Designing a minibinder against the Paenibacillus acetolactate synthase small subunit

The target is the small subunit of acetolactate synthase from Paenibacillus, or possibly one domain of it.

Target sequence: MKRQTIAVLVNNQPGVLQRVAGLFGRRGFNIDSLTVGESEDPGLSRMIIVTSGDDKVLEQVQKQLNKLIDVVQITDLTAHPLKERM

Starting minibinder: MPKKYSREELERSGREIAAELVEFLKKNGAKTVTVRGKSYSPDEAREALAEFFLSKFLAAQNR

The two are predicted to dock like this:
Amino acid sequence: MKRQTIAVLVNNQPGVLQRVAGLFGRRGFNIDSLTVGESEDPGLSRMIIVTSGDDKVLEQVQKQLNKLIDVVQITDLTAHPLKERM
Amino acid sequence: MPKKYSREELERSGREIAAELVEFLKKNGAKTVTVRGKSYSPDEAREALAEFFLSKFLAAQNR
């Protein structure tokens, strides 16, 4: 088991965040923590999800999230965690 | 064109999303939720998440 961190950038539409959370729940992830915050674009939100799971499962979730029209970007931060506010 | 929602609709949606996330996080054993740089337990984060989502929905609608 490996702790993994992903950042998801999504449109600020009411149903979008529910769909993102539902994908994680349906795939059986453990979610260790959730961070939500501002993005540079006020129309977007950034979610930081720390999970413990298999790399293969996380990769499949990322592929499914990328298919959602309202998910703008997904970034795997496990190897490059947020270091400073830049 | 962006669809306009009432403030009440956005508040309800934000609360519903926050509740859903909190219940999901608790079910999965999550211990912390961080909202705008402040850390909470999942139960304590419910209000902060609802307020965060409402503020983002309003900002997107008013762009």

All structures here are computed, and the effect of each change is inferred from a model's predictions rather than measured.

Trial 1. N28S shortens a polar side chain in the binder's first helix. The starting design has no reliable pose, so Asn28's contacts are unknown. The change is predicted to be helpful, and this becomes the current lead. Ser28 rests against target Asn30 and Ile31 and hydrogen-bonds to the backbone of Phe29 and Ile31. Its small size probably lets the helix approach this loop closely.

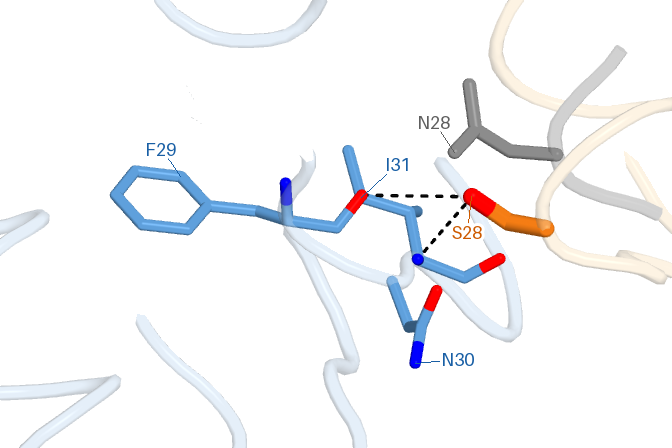
N28S beside target Phe29, Asn30 and Ile31, with the old side chain gray, the new one orange and the target blue. Dashes in these pictures mark polar contacts in a single prediction; only those that persist from model to model count as bonds in the text.

Trial 2. L21F+F24V moves an aromatic ring along the same helix. Binder Leu21 touches target Ala21, while binder Phe24 lies against the target's Phe24, Gly25, Phe29 and Ile31. By the model, the variant is far more likely to bind, and both changes stay. Phe21 reaches target Val20, Ala21, Ile31, Leu34 and Met47, while Val24 keeps Phe24 and Ile31. Binder Val35 also picks up target Val36. The ring plausibly fills a hydrophobic hollow better from its new position, though neither change is tested alone.

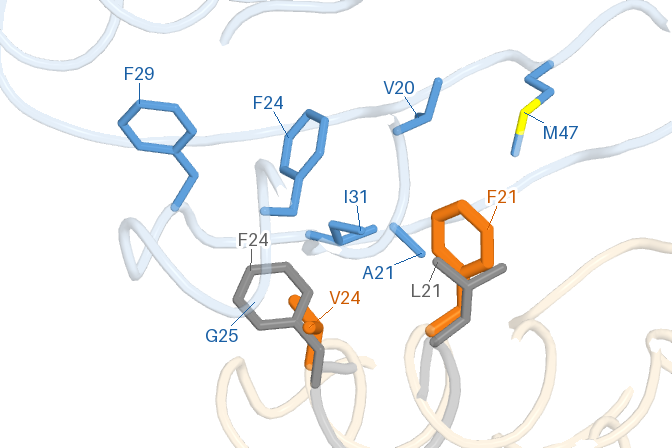
L21F+F24V among target Val20, Ala21, Phe24, Ile31 and Met47.

Trial 3. K27R+T32H+K56Q+R63Q alters four polar binder positions. Lys27 has no consistent partner, Thr32 grazes target Ser33 and Leu34, Lys56 touches Asn12 and forms a salt bridge with Glu38, and Arg63 brushes Gly43. The set is predicted to be helpful and joins the current lead. Arg27 contacts target Gly28 and hydrogen-bonds to the backbone of Phe24 and Phe29. Gln56 trades the salt bridge for a hydrogen bond to Ser45, Gln63 meets Pro42, and His32 remains peripheral. The new hydrogen bonds may contribute, but the credit cannot be divided.

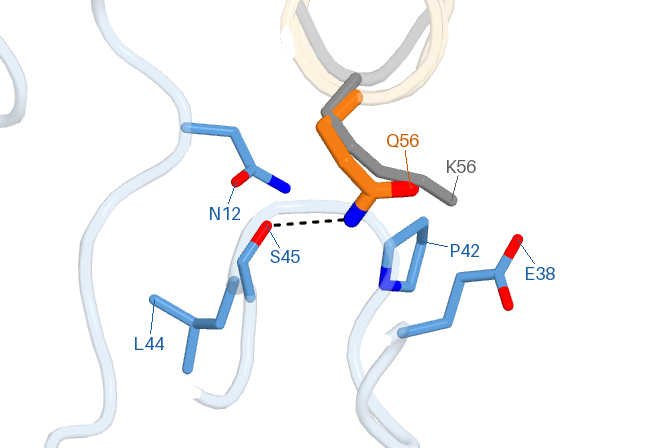
K56Q with target Asn12, Glu38 and Ser45.

Trial 4. L10N+R27M+A30D+R36M replaces binder residues that touch target Pro14, the Phe24 and Phe29 backbone, Asp32, and Val36 and Glu38, respectively. The model rates this design much less likely to bind, and it is dropped. Asn10 only skims Pro14, and Met27 and Asp30 have no lasting contacts. Met36 keeps the backbone hydrogen bond to Val36 but cannot form Arg36's salt bridge with Glu38. These losses probably outweigh a new bridge from binder Lys31 to target Asp32.

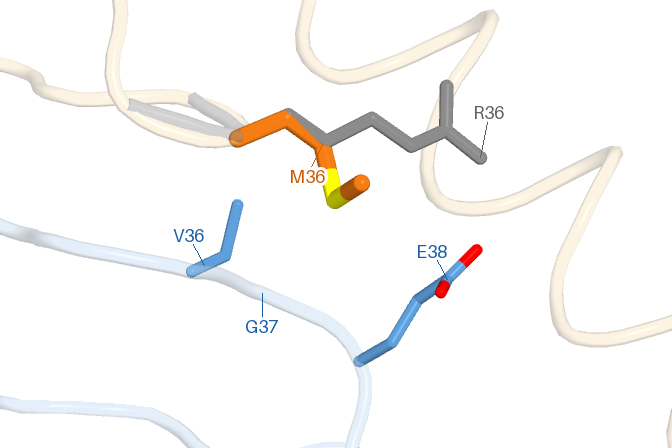
R36M beside target Val36, Gly37 and Glu38.

Trial 5. V24M lengthens the binder side chain that sits on target Phe24 and Ile31. This is predicted to be harmful, so valine stays. Met24 adds contacts with target Ala21 and Gly25, but binder Arg27 loses its hydrogen bonds to the target backbone. The extra bulk seems to disturb a neighbor's fit.

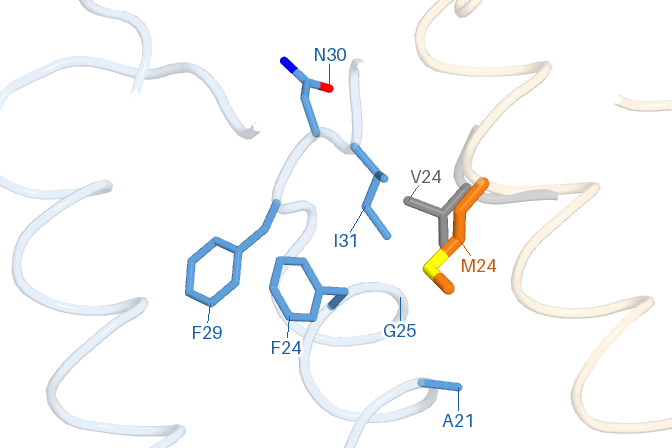
V24M near target Ala21, Phe24, Gly25 and Ile31.

Trial 6. V24R+L25R puts arginines where binder Val24 touches target Phe24 and Ile31, and binder Leu25 touches Ile31 and Leu34. The pair is predicted to be very harmful and is discarded. The model no longer places the binder reliably, perhaps because burying long, charged side chains against a greasy surface is costly.

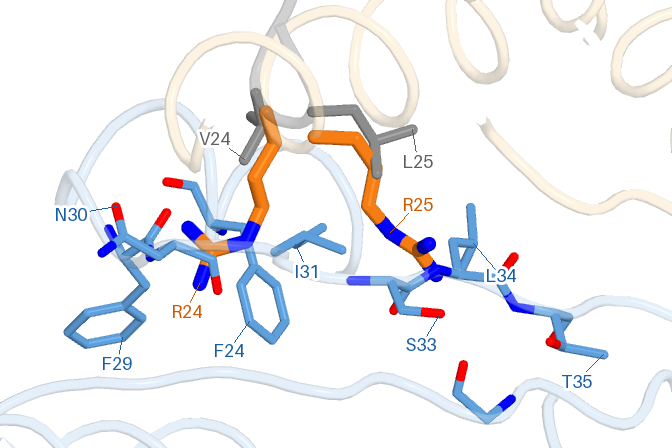
V24R+L25R laid onto the earlier design's pose, near target Phe24, Ile31 and Leu34.

Trial 7. F21Q+R27F+F52H+F57M changes both binder helices. Phe21 fills the hollow around target Ile31 and Met47, and Arg27 bonds to the target backbone. Phe52 covers target Val36, Gly37 and Ser45, while Phe57 covers Asn12, Gln13, Pro14 and Leu17. Binding becomes far less likely, by the model, and the current lead stands. No dependable pose emerges. Polar replacements for buried rings are reasonable suspects, as is the removal of Arg27.

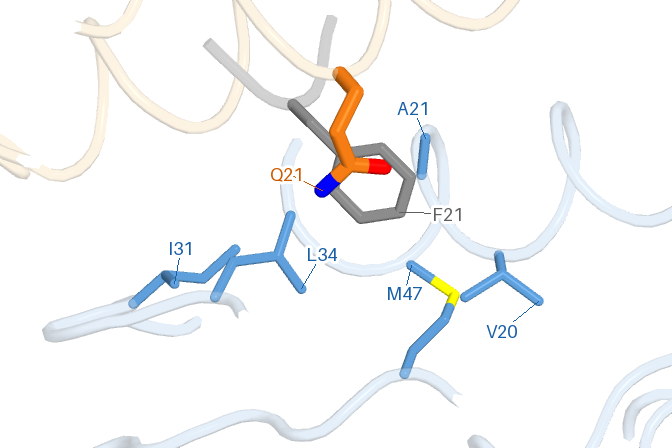
F21Q with target Val20, Ala21, Ile31, Leu34 and Met47.

Trial 8. E16S+L25Y replaces binder Glu16, which grazes target Gln18, and binder Leu25, which rests on Ile31 and Leu34. The model finds the variant less likely to bind, and it is set aside. Ser16 and Tyr25 keep the same partners, so the contacts do not explain the decline.

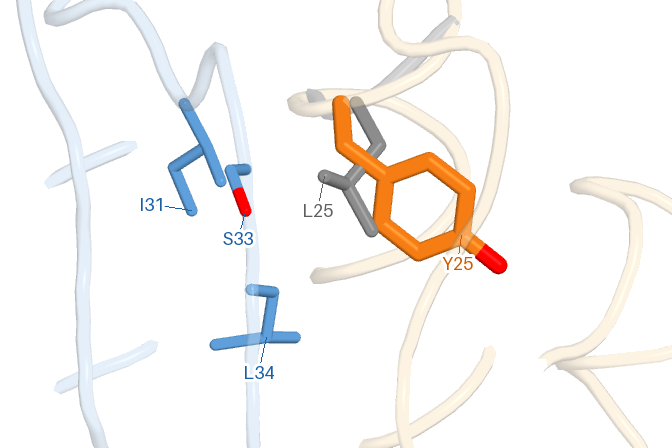
L25Y beside target Ile31, Ser33 and Leu34.

Trial 9. L25K+R27M again changes the binder's leucine on target Ile31 and Leu34, along with the arginine that bonds to the target backbone. The combination is predicted to be strongly harmful and is not kept. The pose becomes uncertain. Lysine brings charge to a hydrophobic patch and methionine cannot donate arginine's hydrogen bonds, so either could be responsible.

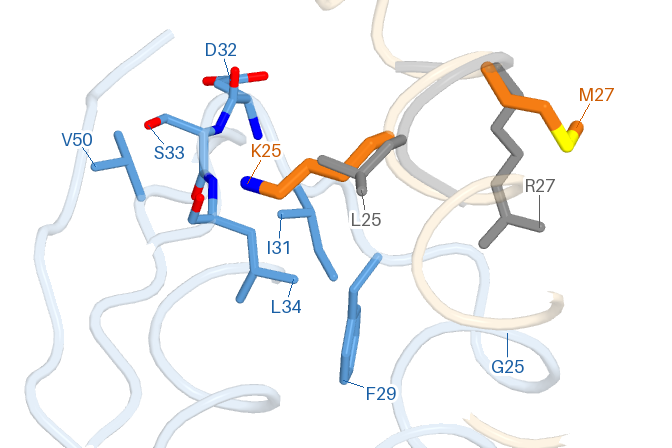
L25K+R27M laid onto the earlier design's pose, near target Gly25, Phe29, Ile31 and Leu34.

Trial 10. L25N+R36K alters binder Leu25, on target Ile31 and Leu34, and binder Arg36, which pairs with the Val36 backbone and Glu38. By the model, this design is much less likely to bind, leaving the current lead in place. Lys36 preserves the backbone bond and salt bridge, but Asn25 makes only glancing contact with target Ile31, Ser33 and Leu34. Lost hydrophobic packing is the likelier cause.

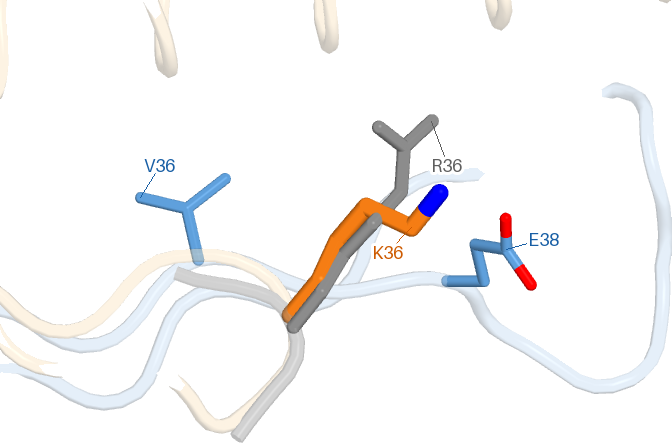
R36K beside target Val36 and Glu38.

Trial 11. F57M removes the binder ring lying across target Asn12, Gln13, Pro14 and Leu17. It is predicted to be harmless, but with no clear gain it is not adopted. Met57 retains Pro14 and Leu17, and binder Phe53 gains target Met47. A flexible hydrophobic side chain apparently suffices here, which suggests trial 7 suffered mainly from its other changes.

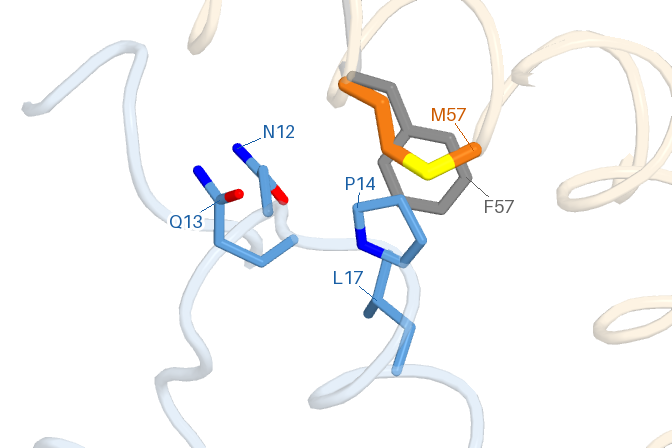
F57M with target Asn12, Gln13, Pro14 and Leu17.

Trial 12. L10F+F57Y enlarges binder Leu10, which touches target Pro14, and adds a hydroxyl to Phe57, which spans target Asn12, Gln13, Pro14 and Leu17. The predicted effect is very harmful, and neither change is retained. Both new residues keep their predecessors' partners, so the contacts offer no explanation. Crowding or a poorly accommodated hydroxyl is possible.

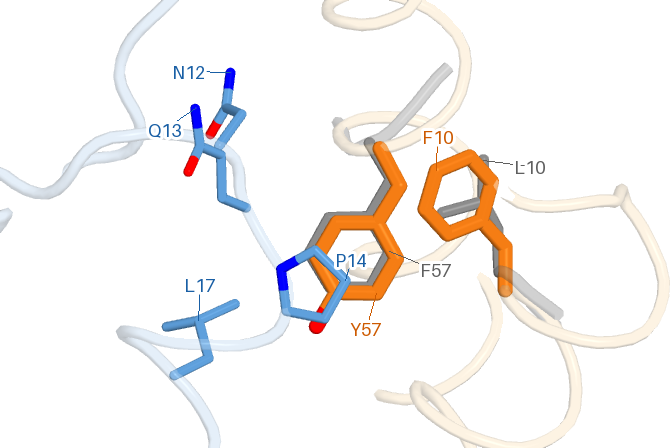
L10F+F57Y around target Asn12, Gln13, Pro14 and Leu17.

Trial 13. M1G+S13F trims the binder's first residue, which has no stable contact, and enlarges Ser13, which touches target Pro14. The model judges this variant more likely to bind, making it the current lead. Phe13 lies against Pro14, Gly1 stays free, and binder Leu25 adds target Ser33. Aromatic rings often stack well on proline, a plausible reason, although S13F is not tested alone.

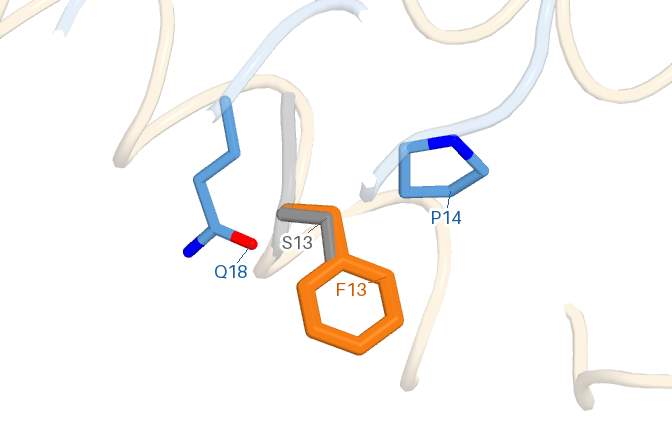
S13F beside target Pro14 and Gln18.

Trial 14. F52I+A59W changes the binder's second helix, where Phe52 covers target Val36, Gly37 and Ser45, and Ala59 brushes Pro42. The pair is predicted to be highly harmful and is left behind. Trp59 settles on Pro42, but Ile52 loses Ser45, and binder Val35 loses target Val36. A flat ring may suit the target strand around Gly37 better than a branched side chain, though the tryptophan could also disturb the fit.

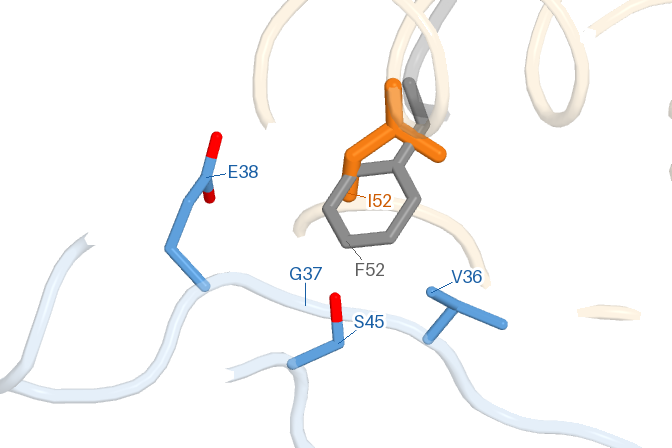
F52I with target Val36, Gly37, Glu38 and Ser45.

Trial 15. R36K, on its own, swaps the positive side chain in the binder loop that meets target Val36 and Glu38. The model sees it as harmless, with essentially no difference, and arginine stays. Lys36 packs less against Glu38 but keeps the salt bridge and the backbone bond to Val36. Either positive residue seems adequate, which points further toward L25N as the problem in trial 10.

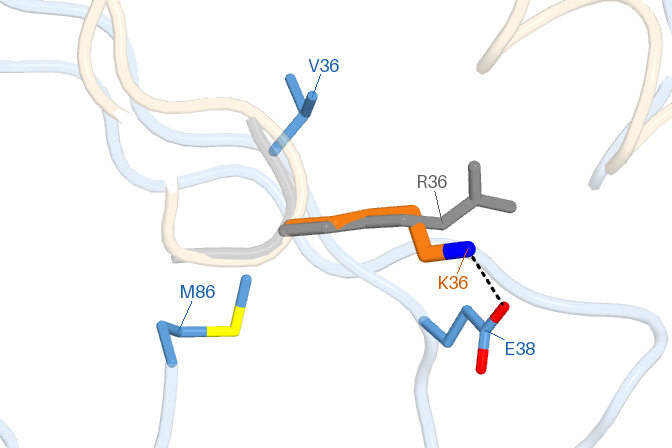
R36K with target Val36, Glu38 and Met86.

Trial 16. I17H+V24L+L49W+Q56K changes four binder contacts. Ile17 touches target Pro14, Leu17 and Gln18, and Val24 touches Phe24 and Ile31. Leu49 sits on target Leu34 and Val36, while Gln56 meets Asn12 and Ser45. By the model, the result is far less likely to bind, and it is rejected. No trustworthy pose remains. Added polarity at position 17 and bulk at 24 and 49 may spoil the packing, but no single cause can be identified.

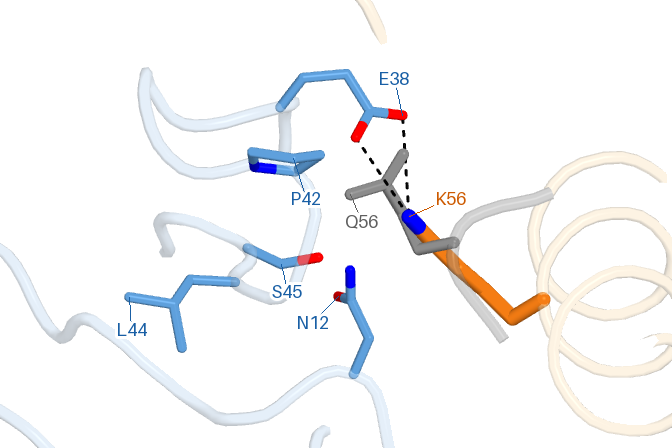
Q56K near target Asn12, Glu38 and Ser45.

The best design overall comes from trial 13 and carries M1G+S13F+L21F+F24V+K27R+N28S+T32H+K56Q+R63Q. It has a confidently modelled interface and is predicted to be far more likely to bind than the start.

Final sequence: GPKKYSREELERFGREIAAEFVEVLKRSGAKHVTVRGKSYSPDEAREALAEFFLSQFLAAQNQ

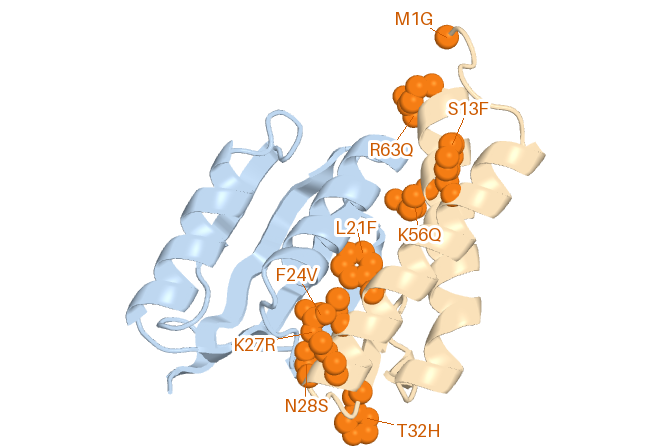
The final complex, with the target pale blue, the binder pale orange and side chains that differ from the start as orange spheres.

The predictions favor a hydrophobic center on the binder: phenylalanine at 21 among target Val20, Ala21, Ile31, Leu34 and Met47, a compact valine at 24, and leucine at 25. Around it, binder Phe13, Ile17 and Phe57 cover target Pro14, with methionine also tolerated at 57, while Leu49 and Phe52 lie on the target strand around Val36.

At the edges, the model favors a small serine at binder position 28 and arginine at 27, both bonding to the target backbone. Binder Thr34 and Arg36 pair backbone to backbone with the target strand, and arginine or lysine at 36 complements target Glu38. Binder Gln56 supplies a hydrogen bond to target Ser45.

The predictions argue against extra bulk at binder position 24, charged or polar residues in the center, and giving up Arg27 or the ring at 52. Most of these lessons come from combined changes, so the clearest evidence for individual positions is at 24, 28, 36 and 57.